# Fitting a nanobody to a mixed charged and nonpolar site on RelE

A surface that mixes charged and nonpolar side chains poses a double problem: a binder must cover the hydrocarbon while compensating any charge it shields from water. The site considered here, on the addiction module toxin RelE from Bacillota, sets leucines and valine among lysines, arginines, tyrosines and a glutamate. Every structure and binding effect described below is computed rather than measured.

Target sequence: MSEVLPPNVWFFPDARADLGRLDRSQRVLVLRAIVKIARAPDQVGKPLGHLAGLNLAGFRSVYVDRKRIRIVWKVAETGVVQVAVIAAVAEREGLVVYRTAAQRREAIDAWIQKRIESSG

Starting nanobody: QVQLQESGGGLVQAGGSLRLSCAASGSTFGISAMGWYRQAPGKEREFVAAITRGGLTNYADSVKGRFTISRDNAKNTVYLQMNSLKPEDTAVYYCAVYDDDRDEFAYWGQGTQVTVSS

The two are predicted to dock like this:
């Protein structure tokens, strides 16, 4: 199934690859949740902070597929609209998805800044 | 429902080593992550190290290169090897178990005192 993403959703390239590792039914559920996230990126799910030494400040998370899959995203402000920047998607296994998102943080921040600068 | 028992604390001179152990019992099926926190007098409890069931680790910057976390999944036991100890490592060390449903370390031991003399 091909889902048309809202324009205020940006997939960090590694997060798009995460999506490709899911089976089709899981991918559909994830994409549907992302549409809901896009309606209110700073209100959906729960905010993250520092967890087990991982700096996840500015990230949020939600479960899908009966809590089997977790989506982690960062809220970016473009001055006009809030953007949900998808940082990691993985089956739930303790801290694993959070470690992945934290490892990507610096690259995600730089990537977001580049896209904001390009649009200005 | 998870009981945690720390051991291995004590008094050691600066530059020395200690190995902490923590065994989990009770409702221990599928523990996804275990970790160590510490609290010095008058300070907030702070993260030291964590390890997932699959062996992925994370460390506080202040202990990287000196401390090593490991676990034995069959025994539900986590270890903290502490080398090159400094007086600033003096604290009560707490073992913790991650609760996936709450997204937090929710089960804690009573702590073991580590004292590093200069």
């Amino acid at each position: 199934m091909s889902e048309v993403l809202p324009p205020n959703v940006w997939f960090f390239p590694d997060a798009r690859a995460d999506l490709g590792r899911l089976d089709r039914s899981q991918r559909v559920l994830v994409l549907r949740a992302i549409v809901k996230i896009a309606r209110a990126p700073d209100q959906v799910g729960k905010p993250l902070g520092h967890l087990a030494g991982l700096n996840l400040a500015g990230f949020r998370s939600v479960y899908v597929d009966r809590k089997r899959i977790r989506i982690v995203w960062k809220v970016a402000e473009t001055g006009v609209v809030q953007v949900a920047v998808i940082a990691a998607v993985a089956e739930r296994e303790g801290l694993v998805v959070y470690r992945t998102a934290a490892q990507r943080r610096e690259a995600i921040d730089a990537w977001i800044q580049k896209r904001i600068e390009s649009s200005g | 429902q998870v009981q945690l028992q720390e051991s291995g604390g004590g008094l050691v001179q600066a530059g020395g080593s200690l190995r902490l152990s923590c065994a989990a019992s009770g409702s221990t099926f599928g523990i996804s992550a275990m970790g160590w926190y510490r609290q010095a007098p008058g300070k907030e409890r702070e993260f030291v190290a964590a390890i997932t069931r699959g062996g992925l680790t994370n460390y506080a910057d202040s202990v990287k290169g000196r401390f090593t976390i490991s676990r034995d999944n069959a025994k539900n036991t986590v270890y903290l090897q502490m080398n090159s100890l400094k007086p600033e490592d003096t604290a009560v060390y707490y073992c913790a178990v991650y609760d996936d449903d709450r997204d937090e370390f929710a089960y804690w031991g009573q702590g073991t005192q580590v004292t590093v003399s200069s």

Numbering is sequential along each chain, not by antibody convention. Each trial mutates the incumbent, the best nanobody so far.

## 1. Ser32 to Gly, Asp103 to His, Glu104 to Gln

Relative to the starting design, these mutations seem to strongly disfavor complex formation. Beforehand, the binder's Asp103, in CDR3, forms salt bridges with target Lys46 and Arg70 and a hydrogen bond with target Tyr98, while the other two residues only graze RelE. Losing that carboxylate is a plausible cause, but the variant cannot be placed reliably.

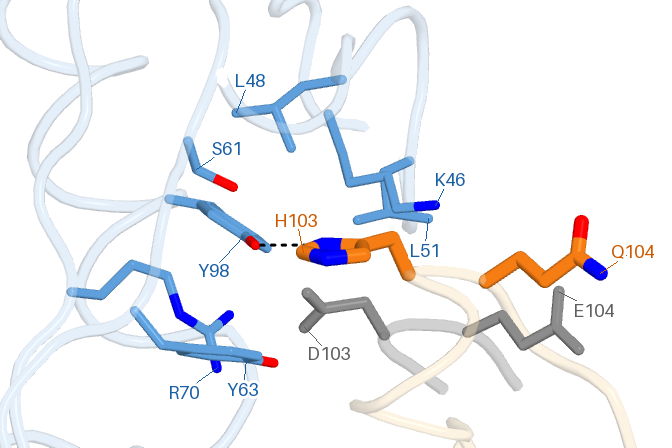
Asp103 to His and Glu104 to Gln, with old side chains gray, new ones orange, and target residues, including Lys46, Arg70 and Tyr98, blue. Only one of the repeated predictions is pictured each time, with dashes for its possible hydrogen bonds; the text goes by what most predictions agree on, which may be fewer bonds.

## 2. Leu56 to Phe, Phe105 to Leu

Probably, this pair leaves the nanobody binding far less tightly. In the incumbent, Leu56 of CDR2 rests against target Arg99, and Phe105 of CDR3 against target Ala52 and Leu95. Both positions stay hydrophobic, which suggests that shape matters, although no dependable structure emerges.

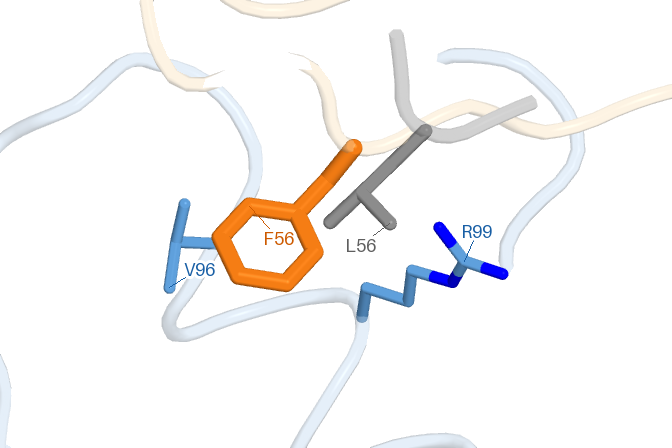
Leu56 to Phe beside target Val96 and Arg99.

## 3. Arg53 to Lys, Asp100 to Glu

Placed in the incumbent, these mutations leave predicted binding about where it was. Binder position 53 loses only a marginal contact with target Glu93. The new Glu100 keeps a hydrogen bond to the backbone of target Gly94 and trades one with target Tyr63 for a salt bridge and backbone hydrogen bond to target Arg92, apparently an even exchange.

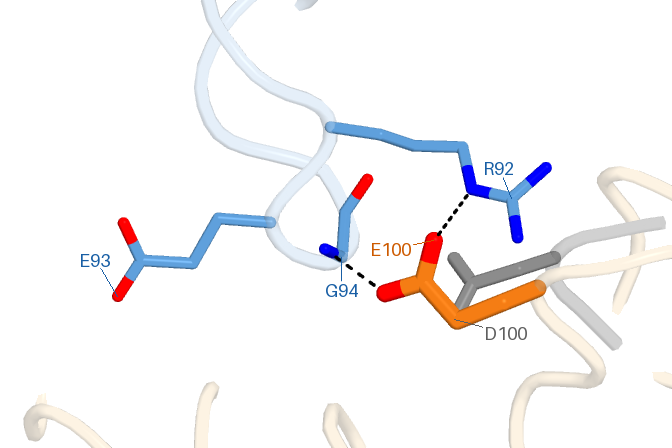
Asp100 to Glu with target Arg92, Glu93 and Gly94.

## 4. Tyr98 to Met, Asp100 to Met, Asp101 to Gln

Engineered into the incumbent, these CDR3 mutations greatly loosen predicted binding. They remove a ring lying against target Leu51, Gly94 and Leu95, a hydrogen-bond partner for target Gly94, and a salt bridge to target Arg92. The resulting complex is uncertain, and the losses cannot be separated.

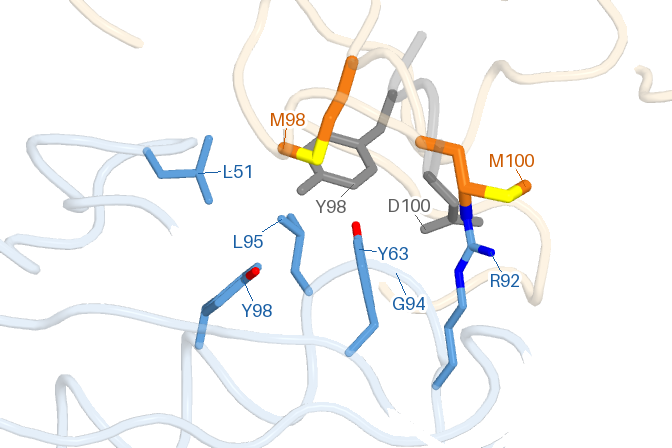
Tyr98 to Met and Asp100 to Met near target Leu51, Gly94 and Leu95.

## 5. Gly54 to Ser, Asn58 to Leu

Relative to the incumbent, this CDR2 pair is predicted to favor complex formation, and both mutations are carried forward. The new Ser54 hydrogen-bonds to target Glu93, where glycine had no stable contact. The binder's Leu58 replaces a hydrogen bond to the backbone of target Ala52 with packing against target Leu54 and Arg99.

Either gain may outweigh the loss of contacts from binder Ala33 to target Leu95 and from binder Thr57 to target Arg99. Meanwhile, binder Asp101 switches its salt bridge from target Arg92 to Lys67.

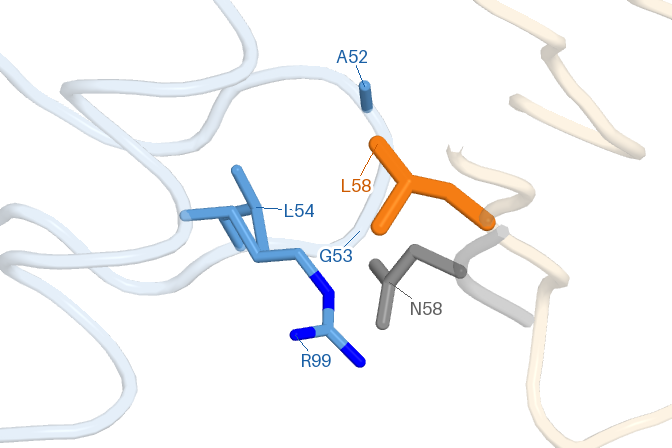
Asn58 to Leu among target Ala52, Leu54 and Arg99.

## 6. Arg53 to Tyr, Leu58 to Phe, Tyr98 to Phe

These mutations probably leave the nanobody binding much less tightly. In the incumbent, Arg53 skims target Glu93, Leu58 meets target Leu54 and Arg99, and Tyr98 covers target Leu51 and Leu95. A ring at position 58 may be too bulky, but there is no trustworthy structure to confirm it.

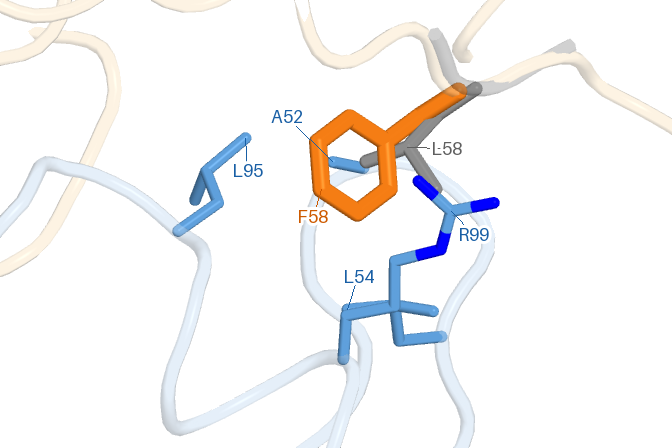
Leu58 to Phe near target Leu54, Leu95 and Arg99.

## 7. Asp101 to Ser

Placed in the incumbent, this mutation favorably shifts predicted binding and is retained. The salt bridge to target Lys67 gives way to a hydrogen bond from the serine's backbone, and binder Asp103 gains a backbone hydrogen bond to target Lys46. A small, neutral residue may let CDR3 settle more closely.

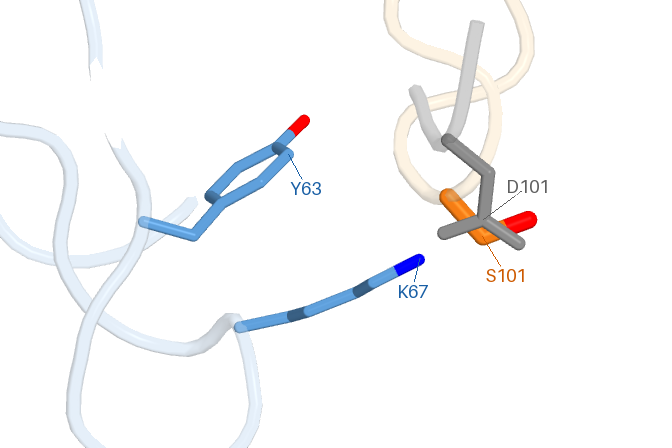
Asp101 to Ser beside target Tyr63 and Lys67.

## 8. Ser32 to Phe, Ser54 to Lys, Asp100 to Thr

Introduced together, these mutations sharply loosen modelled binding. The binder loses the hydroxyl that bonds to target Glu93 and a carboxylate that now pairs with target Arg70, while position 32, at the edge of that same glutamate, gains bulk. Any of these could contribute, and the variant's placement is unresolved.

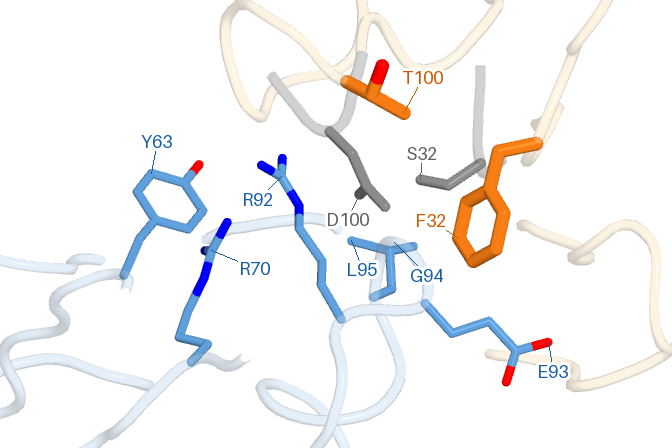
Asp100 to Thr and Ser32 to Phe near target Arg70, Glu93 and Gly94.

## 9. Thr52 to Ser

Relative to the incumbent, this mutation seems to leave complex formation essentially unaffected, and it is not kept. The CDR2 threonine lightly touches target Glu93, Leu95 and Val96. Serine hydrogen-bonds to that glutamate, and binder Asp100 adds a backbone bond to target Arg70, so extra hydrogen bonds need not bring a net gain.

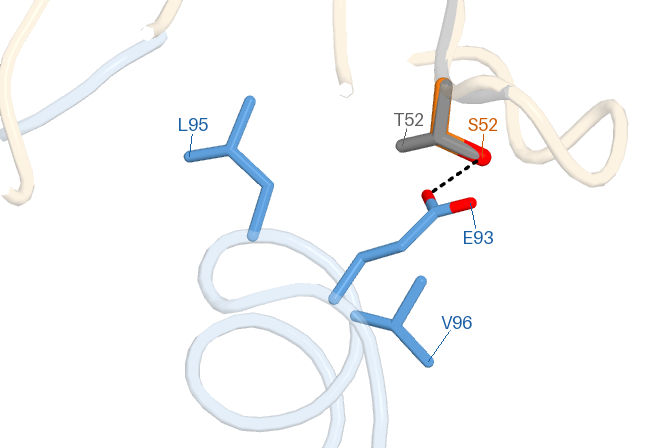
Thr52 to Ser with target Glu93, Leu95 and Val96.

## 10. Tyr98 to Ser

Probably, this mutation leaves the nanobody binding far less tightly. The ring's packing against target Leu51 and Leu95 disappears, and the binder docks differently, with the serine against target Glu93. The large side chain therefore appears to anchor CDR3 on the nonpolar patch.

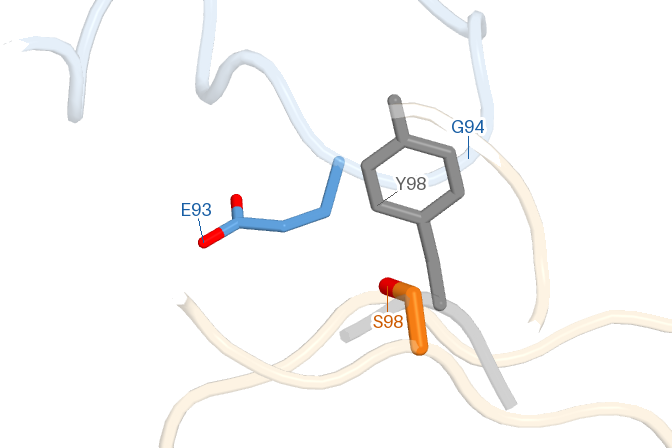
Tyr98 to Ser near target Glu93 and Gly94, with the old binder superimposed on the new pose.

## 11. Phe105 to Met

Placed in the incumbent, this mutation unfavorably shifts predicted binding. Phenylalanine sits against target Leu51 and Ala52, which methionine scarcely reaches. A flexible chain may cover this loop less well than a ring, despite new hydrogen bonds from binder Tyr37 to the backbone of target Ala52 and from binder Asp103 to target Tyr63.

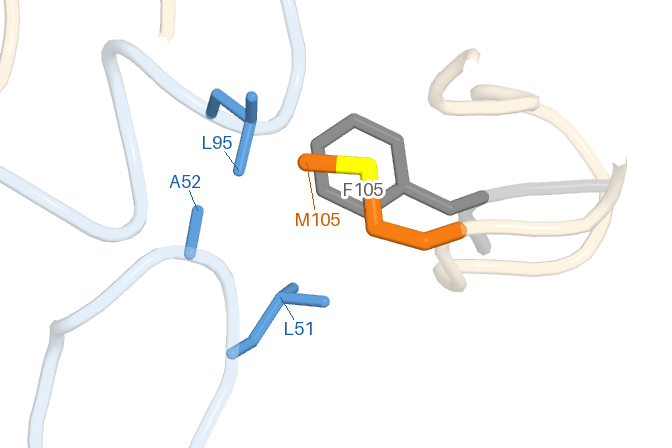
Phe105 to Met beside target Leu51, Ala52 and Leu95.

## 12. Ser32 to Pro, Ala50 to Ile, Asp103 to Asn

Engineered into the incumbent, these mutations greatly loosen computed binding, leaving no credible docking. Binder Ser32 and Ala50 have little or no contact beforehand, whereas Asp103 pairs with target Lys46 and Arg70. Asparagine keeps the shape but removes the charge, a likely cost, though proline or isoleucine could also interfere.

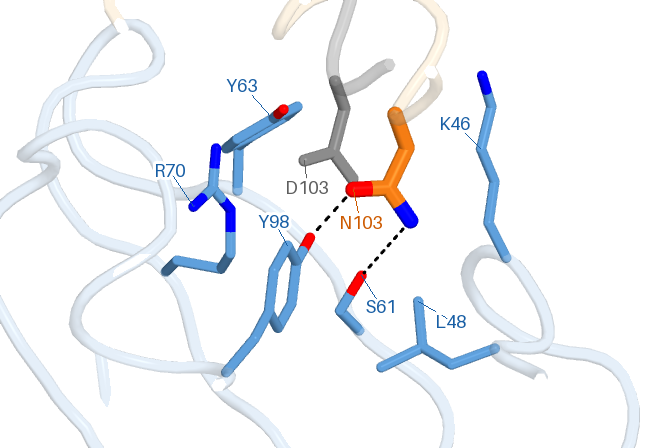
Asp103 to Asn among target Lys46, Arg70 and Tyr98.

## 13. Tyr98 to Phe

This mutation seems to leave complex formation about as favorable as before, and the incumbent keeps tyrosine. Phenylalanine covers the same target residues, Leu51 and Leu95, so the hydroxyl appears dispensable. By inference, the loss in trial 6 more likely involves its other mutations.

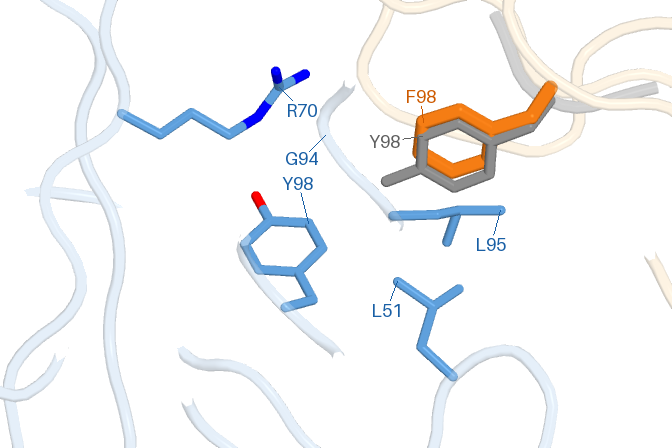
Binder Tyr98 to Phe near target Leu51, Gly94 and Leu95.

## 14. Phe29 to Asp, Thr57 to Leu, Phe105 to Trp

Probably, these mutations leave the nanobody binding more tightly, and all three are carried forward. Binder positions 29 and 57 make no persistent contact before or after, while the ring at 105 moves from target Leu51 and Ala52 onto Leu95.

Binder Thr52 also comes to rest on that leucine, and binder Asp100 gains a backbone bond to target Arg70. In exchange, binder Leu58 and Tyr98 lose their packing against target Leu54 and Leu51, respectively. The larger indole is an attractive explanation, but it is not tested alone.

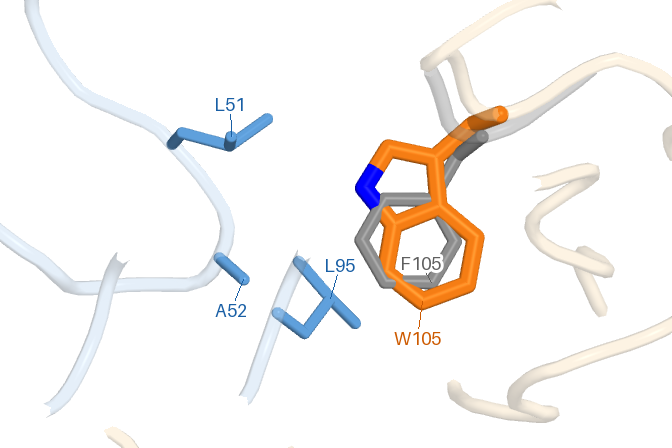
Phe105 to Trp beside target Leu51, Ala52 and Leu95.

## 15. Leu56 to Ile, Tyr98 to Arg, Asp103 to Tyr

Placed in the incumbent, these mutations shift predicted binding very unfavorably. They reshape the side chain lying on target Val96 and Arg99, put a charge where a ring met target Leu95, and remove the acid paired with target Lys46 and Arg70. The last two look chemically mismatched, although the new geometry is uncertain.

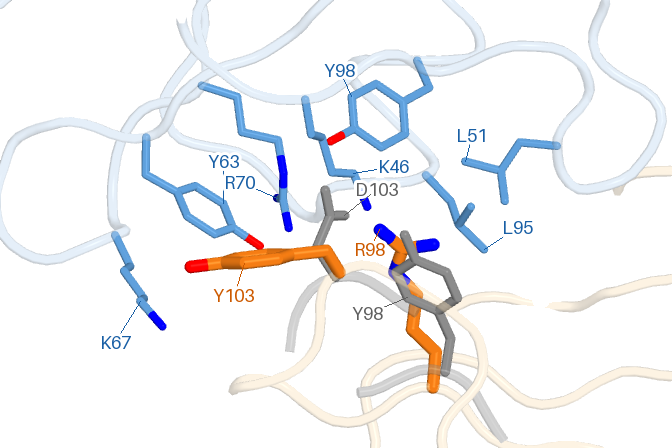
Asp103 to Tyr and Tyr98 to Arg near target Lys46, Arg70 and Leu95, with the variant superimposed on the earlier pose.

## 16. Ser54 to Met, Tyr98 to Leu

Built into the incumbent, this pair severely loosens predicted binding and yields no reliable complex. Methionine lacks the hydroxyl that bonds to target Glu93, and leucine may cover target Leu95 less well than a flat ring. Either could account for the result.

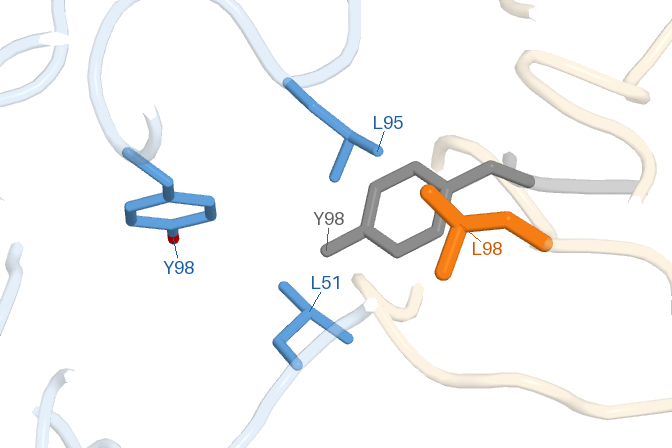
Binder Tyr98 to Leu with target Leu51, Leu95 and Tyr98.

## 17. Thr52 to Val, Ser54 to Gln, Asp103 to Asn

Relative to the incumbent, these mutations seem to strongly disfavor complex formation. Binder positions 52 and 54 still touch RelE but lose their hydrogen bonds to target Glu93. The new Asn103 hydrogen-bonds to target Arg70 and Tyr98 but forms no salt bridges, and binder Ser101 loses its bond to target Lys67. New links from binder Arg53 to target Glu93 and from binder Arg102 to target Lys46 apparently fail to compensate.

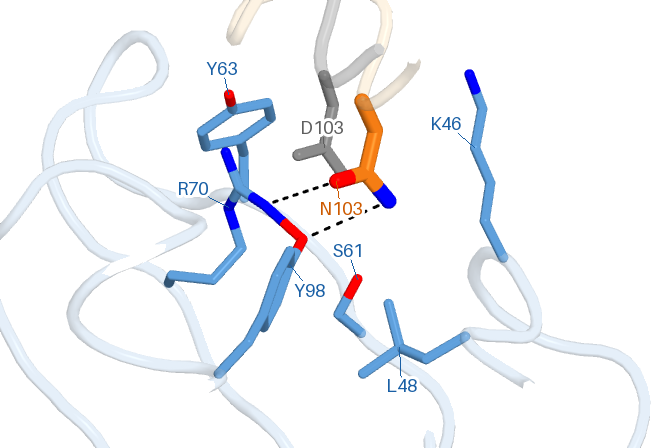
Asp103 to Asn near target Lys46, Tyr63, Arg70 and Tyr98.

## 18. Ser32 to Asp, Leu56 to Met, Tyr98 to Asn

These mutations probably leave the nanobody binding much less tightly. In the incumbent, Ser32 lies against target Glu93, Leu56 against target Val96 and Arg99, and Tyr98 against target Leu95. Repulsion between acids and lost nonpolar cover are both plausible, but no well-defined complex distinguishes them.

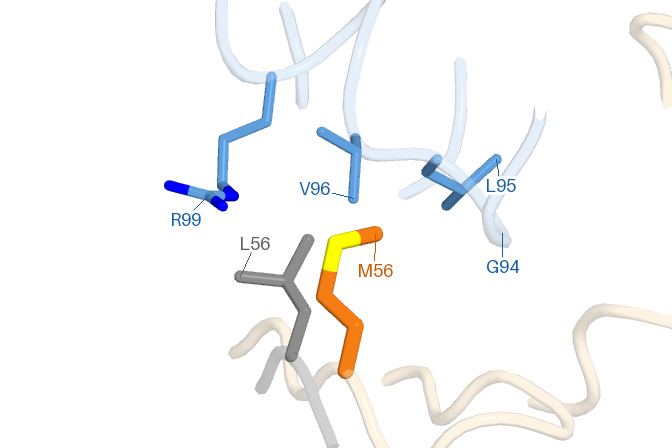
Leu56 to Met beside target Val96 and Arg99.

## What RelE asks of a binder

The best design comes from trial 14 and combines Phe29 to Asp, Gly54 to Ser, Thr57 to Leu, Asn58 to Leu, Asp101 to Ser and Phe105 to Trp. It is predicted to bind far better than the start, with moderate confidence in the modelled interface.

Final nanobody: QVQLQESGGGLVQAGGSLRLSCAASGSTDGISAMGWYRQAPGKEREFVAAITRSGLLLYADSVKGRFTISRDNAKNTVYLQMNSLKPEDTAVYYCAVYDDSRDEWAYWGQGTQVTVSS

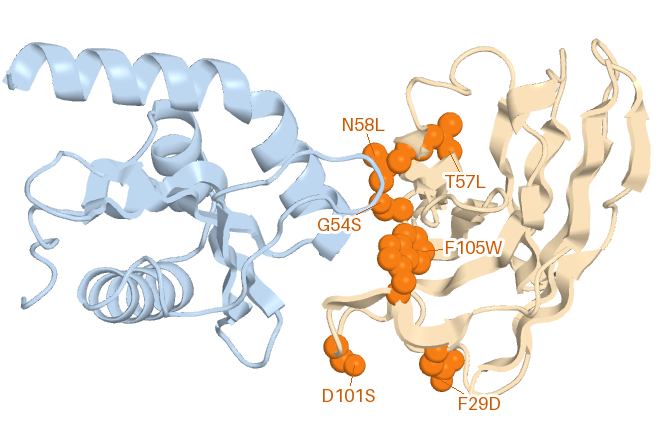
The final complex, with the target pale blue, the binder pale orange and side chains that differ from the start as orange spheres.

The predictions favor aromatic rings at binder positions 98 and 105, around target Leu95: tyrosine or phenylalanine at the first, and tryptophan or phenylalanine at the second. Binder Leu56 and Leu58 extend the packing to target Arg99, while framework Phe47 covers target Ala52 and Gly53.

They also favor acids at binder positions 100 and 103, facing target Arg70 and, for 103, Lys46, although these were only varied alongside other mutations. Small hydroxyl side chains at binder positions 52 and 54 suit target Glu93, and serine is preferred to aspartate at binder position 101.

The clearest changes to avoid in the binder are serine at 98 and methionine at 105. The combined mutations also argue, less directly, against other nonaromatic residues at 98, long side chains at 54, and removing the charge of Asp103.